# Replacements in a minibinder against BolA

The target is the bacterial DNA-binding transcriptional regulator BolA.

Target sequence: MSTTAELPTTAALEAVLREKLAPTELEVIDESAAHAGHSGANAAGYGTHFRVRIASPMFDGNPRVARHRLVYDALQVFIAQGLHAIAIEVL

Starting binder sequence: SELDDLPFKGVKAAGLESPEDIREFMDGFLDAMEEAEKTGNEEEEIKIIKEFIKRFKEEFRKRQ

Here is the predicted structure of the unmutated complex.
Amino acid sequence: MSTTAELPTTAALEAVLREKLAPTELEVIDESAAHAGHSGANAAGYGTHFRVRIASPMFDGNPRVARHRLVYDALQVFIAQGLHAIAIEVL
Amino acid sequence: SELDDLPFKGVKAAGLESPEDIREFMDGFLDAMEEAEKTGNEEEEIKIIKEFIKRFKEEFRKRQ
Repeated sequence: MSTTAELPTTAALEAVLREKLAPTELEVIDESAAHAGHSGANAAGYGTHFRVRIASPMFDGNPRVARHRLVYDALQVFIAQGLHAIAIEVL
Repeated sequence: SELDDLPFKGVKAAGLESPEDIREFMDGFLDAMEEAEKTGNEEEEIKIIKEFIKRFKEEFRKRQ
């Protein structure tokens, strides 16, 4: 396994979200370029800021914050890889 | 909605880069969302979350 930090990809986030949340609708959009600046992580232009548009039967009966927690918990592993922020749109 | 973009603004405003700081911000953000949800009013929710972001930035700066 490489010791170099590889930034997360949309494919990696999608795979984890499909595994953990069994979504009926899922779109992961890398919005890192819109947030590119002088910070080190954002200089790459990818892999740090994502939009997640998602519908899942696991959200049924849960208030909005609980649905957001499910997504954040699923994606926590990516924080060590350079994920800075996600925007969650529950469909 | 404006709520969807607030995590992006918070991380940028505080200049967070380390995984530990990002996790701390995300945990606090979720706690702020939980409190905001109790209001049932989106305008008030945005205010509560913006106040969290402001306090987080001030406290993070004090650590520097």

Every structure and binding effect described here is inferred by computation rather than observed at the bench.

## Glu17Leu and Met33Val

With Glu17Leu and Met33Val in place, BolA is predicted to be engaged far worse than by the starting binder, which remains the working design. The binder's Met33, on helix 2, rests against BolA's Val65 and His68, while Glu17, in a loop, only grazes BolA's Gly40 and His84. The mutant cannot be placed reliably, so there are no new contacts to read. Valine is shorter than methionine and less comfortable in a helix, which makes it a plausible culprit, though Leu17 may contribute.

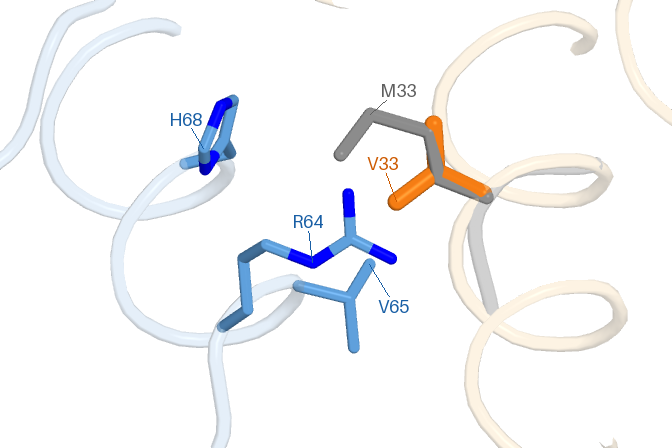
Met33Val, laid onto the earlier pose beside BolA's Arg64, Val65 and His68, with the old side chain gray, the new one orange and target residues blue. Dashes in these pictures mark polar contacts in a single prediction; the text follows the consensus of the predictions, so the two can differ.

## Lys12Glu and Met26Glu

By the model's reckoning, the Lys12Glu and Met26Glu mutant is a stronger binder than the working design, and both replacements are kept. On helix 1, Lys12 has no lasting partner, whereas Glu12 lies against BolA's His35 and His38 and hydrogen-bonds to both. Glu26 preserves the methionine's contact with BolA's Tyr72 and trades the one with Ile79 for a hydrogen bond to Gln76. Carboxylates are good acceptors for histidine and glutamine donors, so either replacement could account for the gain.

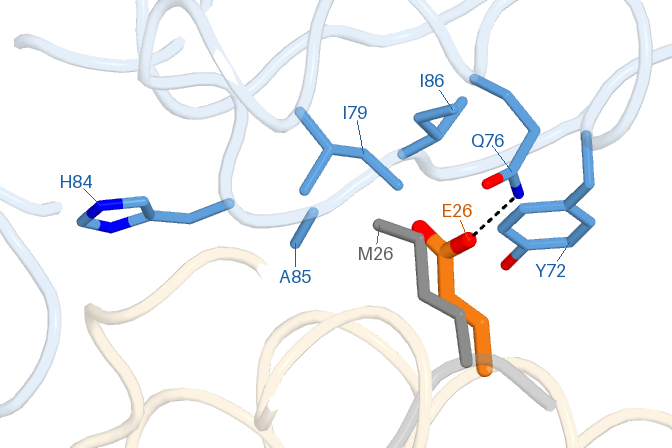
Met26Glu among target residues including Tyr72, Gln76 and Ile79.

## Phe29Tyr and Glu34Arg

For Phe29Tyr with Glu34Arg, the computed verdict is a badly impaired binder, and the working design stands. Phe29 only brushes BolA's Tyr72, but Glu34 leans on BolA's Val65 and forms a salt bridge with its Arg69. The mutant has no trustworthy pose. An arginine at 34 would put like charges together, which may be the trouble, but this pair alone cannot establish that.

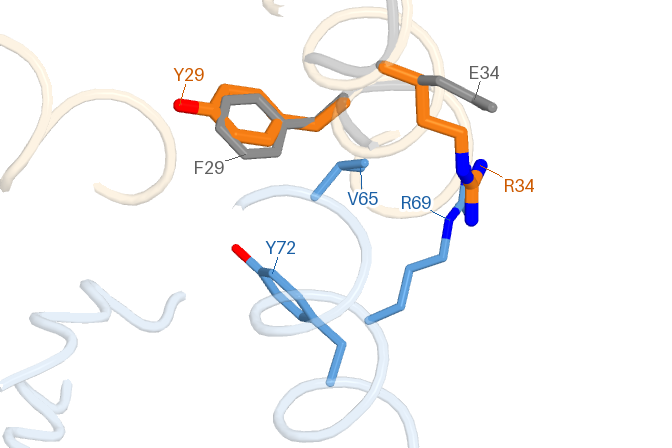
Glu34Arg and Phe29Tyr, laid onto the earlier pose near BolA's Val65, Arg69 and Tyr72.

## Glu12Lys and Glu17Gln

When the replacements are Glu12Lys and Glu17Gln, predicted binding worsens against the working design, so neither is kept. Restoring lysine at 12 loses the hydrogen bonds and packing with BolA's His35 and His38. Gln17 still skims BolA's His84 and gives up only a faint contact with Gly40. The histidine contacts look like the greater loss, suggesting that Glu12 contributes to the earlier gain.

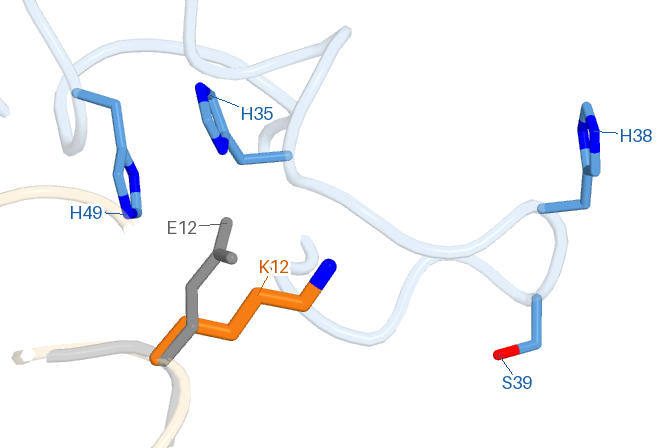
Glu12Lys beside BolA's His35, His38, Ser39 and His49.

## Glu26Val and Glu37Trp

As for Glu26Val with Glu37Trp, this mutant is expected to bind far more loosely than the working design and is dropped. Val26 still meets BolA's Tyr72 but cannot hydrogen-bond to Gln76. The binder's Glu37 sits against BolA's Pro63, Arg64 and Val65 and hydrogen-bonds to the backbone of the latter two; Trp37 retains only the proline contact. A target helix begins here, and its exposed backbone amides probably want an acceptor that tryptophan cannot supply.

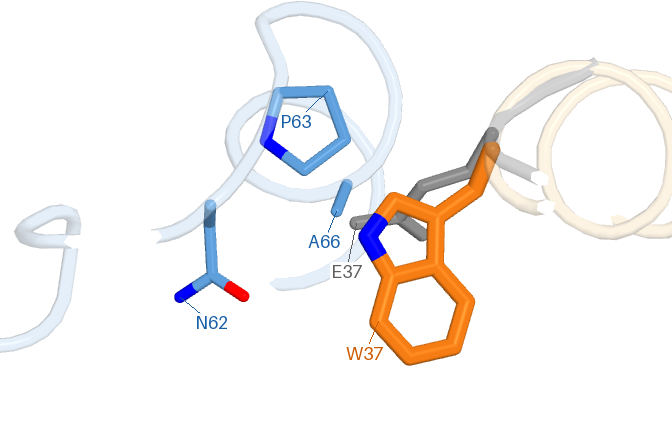
Glu37Trp near BolA's Asn62, Pro63 and Ala66, with the old binder laid onto the new pose.

## Arg23His and Leu30Ile

With Arg23His and Leu30Ile in place, modelled engagement is far poorer than for the working design, which is retained. Arg23 lies against BolA's Ile79, and Leu30 nestles among its Val65, His68, Arg69 and Tyr72. No dependable pose emerges for the mutant. Isoleucine branches closer to the backbone and may fit that patch badly, while histidine lacks arginine's reach.

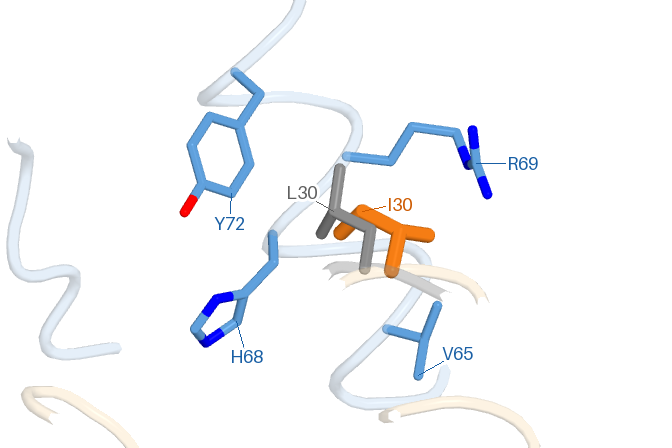
Leu30Ile with BolA's Val65, His68, Arg69 and Tyr72.

## Phe29Tyr

The model reckons Phe29Tyr alone a stronger binder than the working design, and it is carried forward. Where phenylalanine hardly reaches BolA's Tyr72, the tyrosine settles against it, so fuller aromatic contact is the likely benefit. This also points to Glu34Arg, by itself or in combination, as the problem in the earlier pairing.

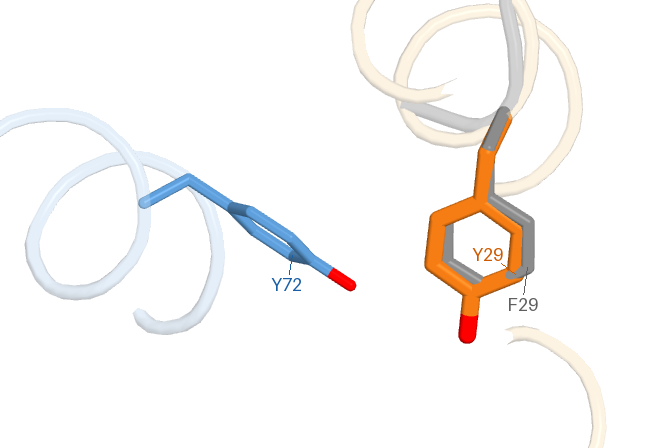
Phe29Tyr next to BolA's Tyr72.

## Glu12Tyr and Leu16Arg

On Glu12Tyr with Leu16Arg, the predicted verdict is an impaired binder, leaving the working design unchanged. Tyr12 touches BolA's His35 and hydrogen-bonds to its Gly37 backbone, but forfeits the glutamate's bond to His35 and contact with His38. Arg16 loses the leucine's slight contact with BolA's His84. Farther away, the binder's Pro19 leaves BolA's Ile79, and its Asp31 and Glu34 lose their salt bridges to BolA's Arg69, as though helix 2 has shifted.

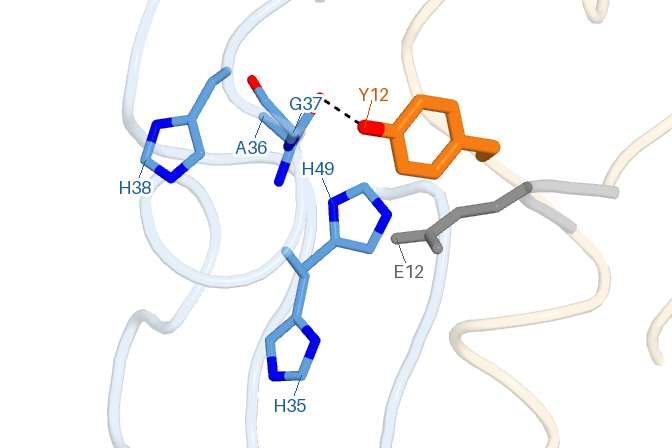
Glu12Tyr near target residues including His35, Gly37 and His38.

## Lys9Glu and Ser18Lys

Here the replacements are Lys9Glu and Ser18Lys, and predicted binding improves, so both enter the working design. Neither position, in helix 1 and the loop respectively, holds a steady contact with BolA before or after. The binder's Phe8 even loses touch with BolA's Phe50. The contacts do not explain this gain.

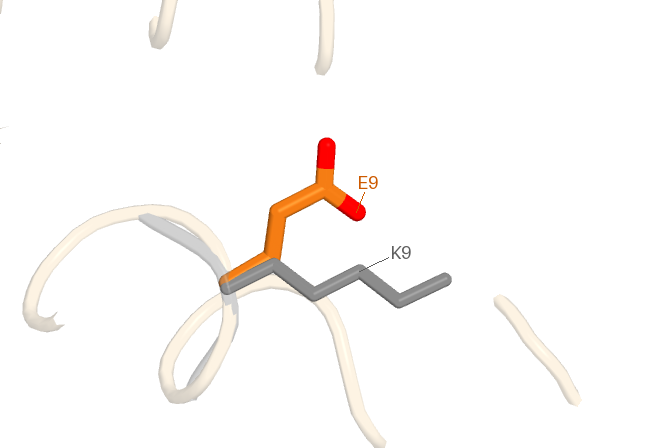
Lys9Glu, with no target residue close enough to be drawn.

## Arg23Lys

Turning to Arg23Lys, the mutant is expected to bind about as tightly as the working design, which keeps its arginine. Lys23 gives up the packing against BolA's Ile79 and just grazes Gln76, while the binder's Phe8 regains BolA's Phe50. That particular contact with Ile79 seems dispensable, or at least easily offset.

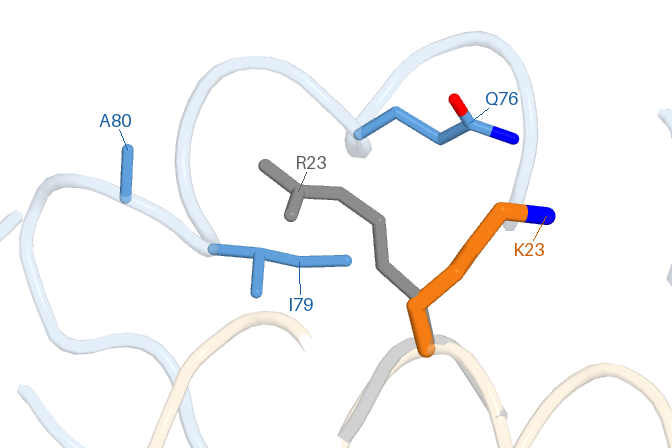
Arg23Lys beside BolA's Gln76, Ile79 and Ala80.

## Ile22Asn and Glu26Asn

With Ile22Asn and Glu26Asn installed, BolA is predicted to be held far less well than by the working design, and the pair is discarded. Ile22 fits against BolA's Ile79 and His84, and Glu26 touches its Tyr72 and hydrogen-bonds to Gln76. The mutant's placement is too uncertain to interpret. Asparagine would make position 22 polar opposite a hydrophobic side chain, and at 26 it may be too short to reach Gln76.

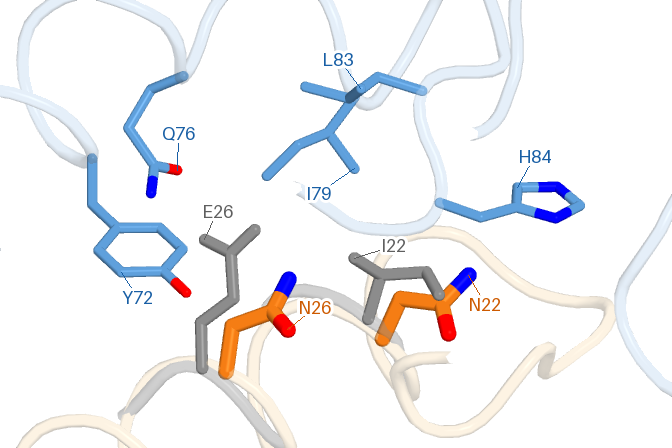
Glu26Asn and Ile22Asn, laid onto the earlier pose near BolA's Tyr72, Gln76, Ile79 and His84.

## Asp5Leu

By the model's estimate, Asp5Leu is a weaker binder than the working design, so the aspartate stays. Asp5, on helix 1, forms a salt bridge with BolA's Arg51, whereas leucine makes only glancing contact with that arginine and Ala87. As this is a lone replacement, the lost charge pair is the likely cause.

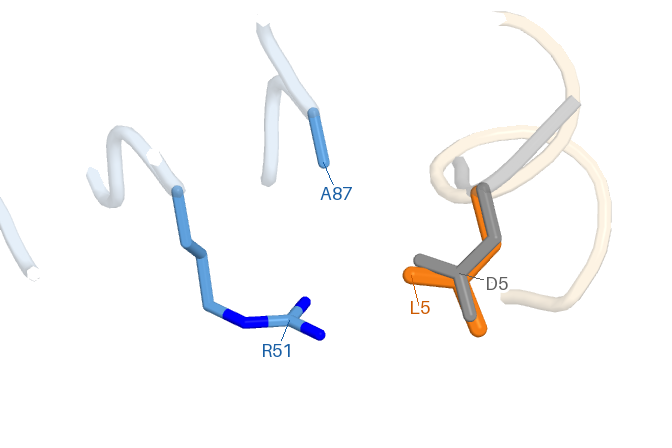
Asp5Leu with BolA's Arg51 and Ala87.

## Glu12Leu and Ile22Met

Glu12Leu with Ile22Met draws a computed verdict of greatly impaired binding, and the working design stands. Leu12 abandons BolA's His35 and His38 for His49, and Met22 keeps BolA's His84 but loses Ile79. BolA's Arg64 also changes partners, from the binder's Glu45 to its Leu3 and Asp4. These new contacts apparently do not repay the losses, though the blame cannot be divided between the replacements.

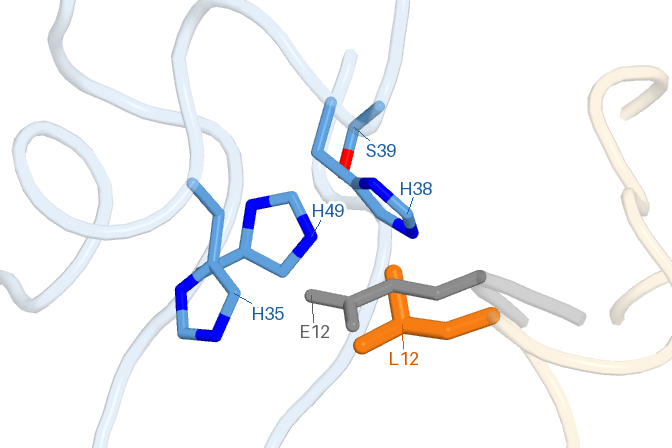
Glu12Leu among BolA's His35, His38, Ser39 and His49.

## Glu12Gly and Glu34Met

When Glu12Gly and Glu34Met are made together, predicted binding falls far below that of the working design, and neither is kept. Gly12 loses the bond and packing with BolA's His35 and scarcely meets His38; glycine may also loosen helix 1. Met34 rests on BolA's Val65, as Glu34 does in the working design's current model, so the visible damage is mostly at 12. A new hydrogen bond from the binder's Arg23 to BolA's Gln76 is evidently not enough.

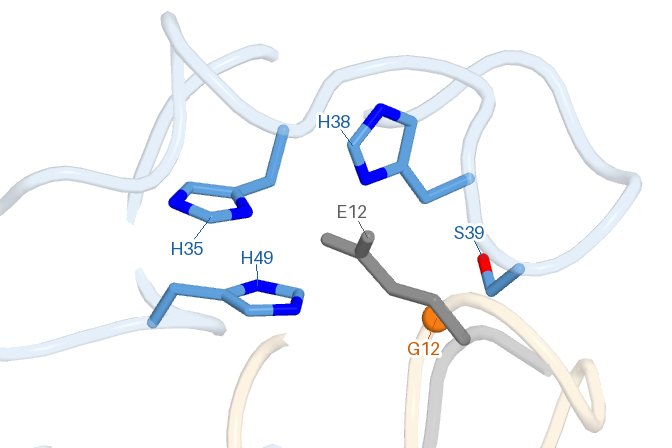
Glu12Gly near BolA's His35, His38, Ser39 and His49.

## Glu17Phe and Phe60His

As for Glu17Phe with Phe60His, the mutant is expected to bind more tightly and becomes the working design. Glu17 by now lies against BolA's His84, and the phenylalanine goes instead to its Ala41. Position 60, on helix 3, has no steady target contact with either side chain. Elsewhere, the binder's Phe8 recovers BolA's Phe50, and Glu37 loses its bond to the backbone of BolA's Arg64. The nonpolar contact at Ala41 is an appealing explanation, but an indirect effect of His60 remains possible.

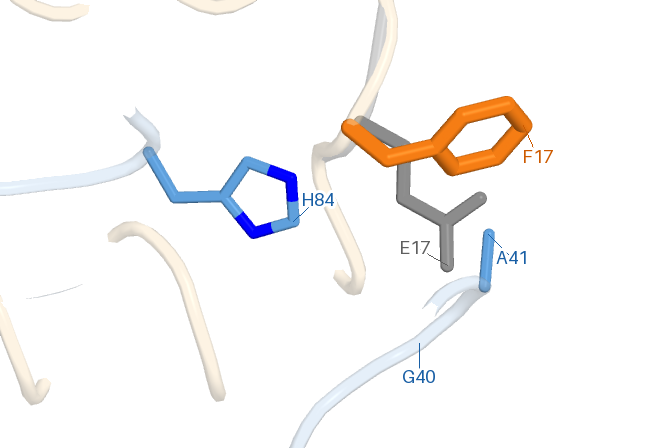
Glu17Phe beside BolA's Gly40, Ala41 and His84.

## Pro19Trp and Glu26Tyr

With Pro19Trp and Glu26Tyr in place, modelled engagement is far worse than for the working design, so both are set aside. Trp19 touches BolA's Ile79 and Ala80, as proline does. Tyr26 keeps BolA's Tyr72, adds Ala85 and hydrogen-bonds to the Ile86 backbone. However, the binder's Arg23 and Tyr29 come away from BolA's Ile79 and Tyr72, respectively. The bulkier side chains may be making room at their neighbours' expense.

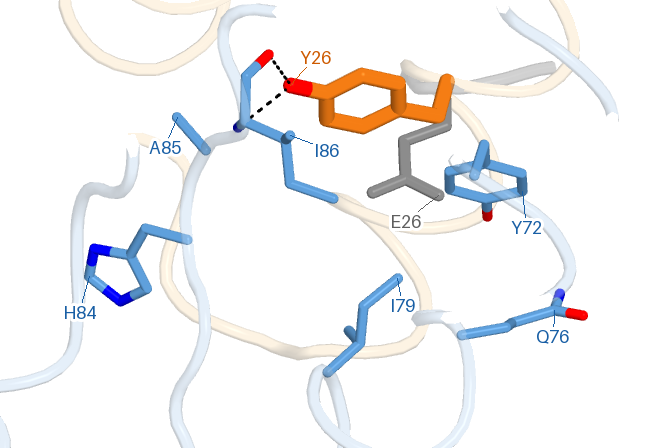
Glu26Tyr among target residues including Tyr72, Ala85 and Ile86.

## Glu12Ser and Asp31Glu

The model reckons Glu12Ser with Asp31Glu a far weaker binder than the working design, which is left as it is. Glu12 hydrogen-bonds to BolA's His35 and touches His38, and Asp31 pairs with BolA's Arg69; the mutant yields no credible pose. Serine may fall short of the histidines, and the longer acid at 31 may meet the arginine less well.

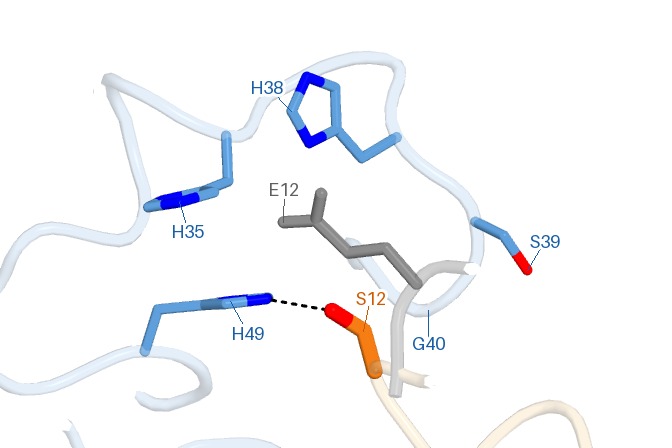
Glu12Ser near target residues including His35, His38 and His49.

## The resulting design and what BolA wants

The best design carries Lys9Glu, Lys12Glu, Glu17Phe, Ser18Lys, Met26Glu, Phe29Tyr and Phe60His. It is predicted to bind far better than the starting binder, and its interface is modelled with confidence.

Final binder sequence: SELDDLPFEGVEAAGLFKPEDIREFEDGYLDAMEEAEKTGNEEEEIKIIKEFIKRFKEEHRKRQ

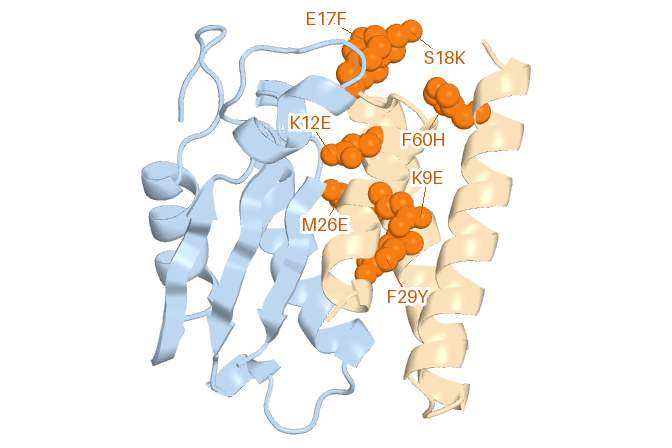
The whole final complex, with BolA pale blue, the binder pale orange and side chains that differ from the start as orange spheres.

On helix 1, the predictions favor an acid at 5 for BolA's Arg51 and glutamate at 12 for its His35 and His38. Every mutant that removes Glu12 fares worse, although each carries a second replacement. Between them, the binder's Phe8, never varied, spreads across BolA's His35, His49, Phe50 and the strand from Ala85 to Ala87.

On helix 2, they favor keeping the hydrophobic Ile22, Leu30 and Met33 against the target surface from Val65 to Ile79, with Glu26 and Tyr29 beside BolA's Tyr72. Tyr29 is the only gain shown in isolation. Acids complete this face, with Asp31 and Glu34 opposite BolA's Arg69 and Glu37 at the backbone of its Val65. Glu45, from helix 3, pairs with BolA's Arg64, and the loop accommodates Phe17 against BolA's Ala41.

The predictions disfavor removing the acids that have partners on BolA, facing its Arg69 with a positive charge, reshaping the hydrophobic side chains of helix 2, and putting large aromatics at binder positions 19, 26 or 37. Most of those cautions rest on paired replacements, so they are firmer for the combinations than for any single position.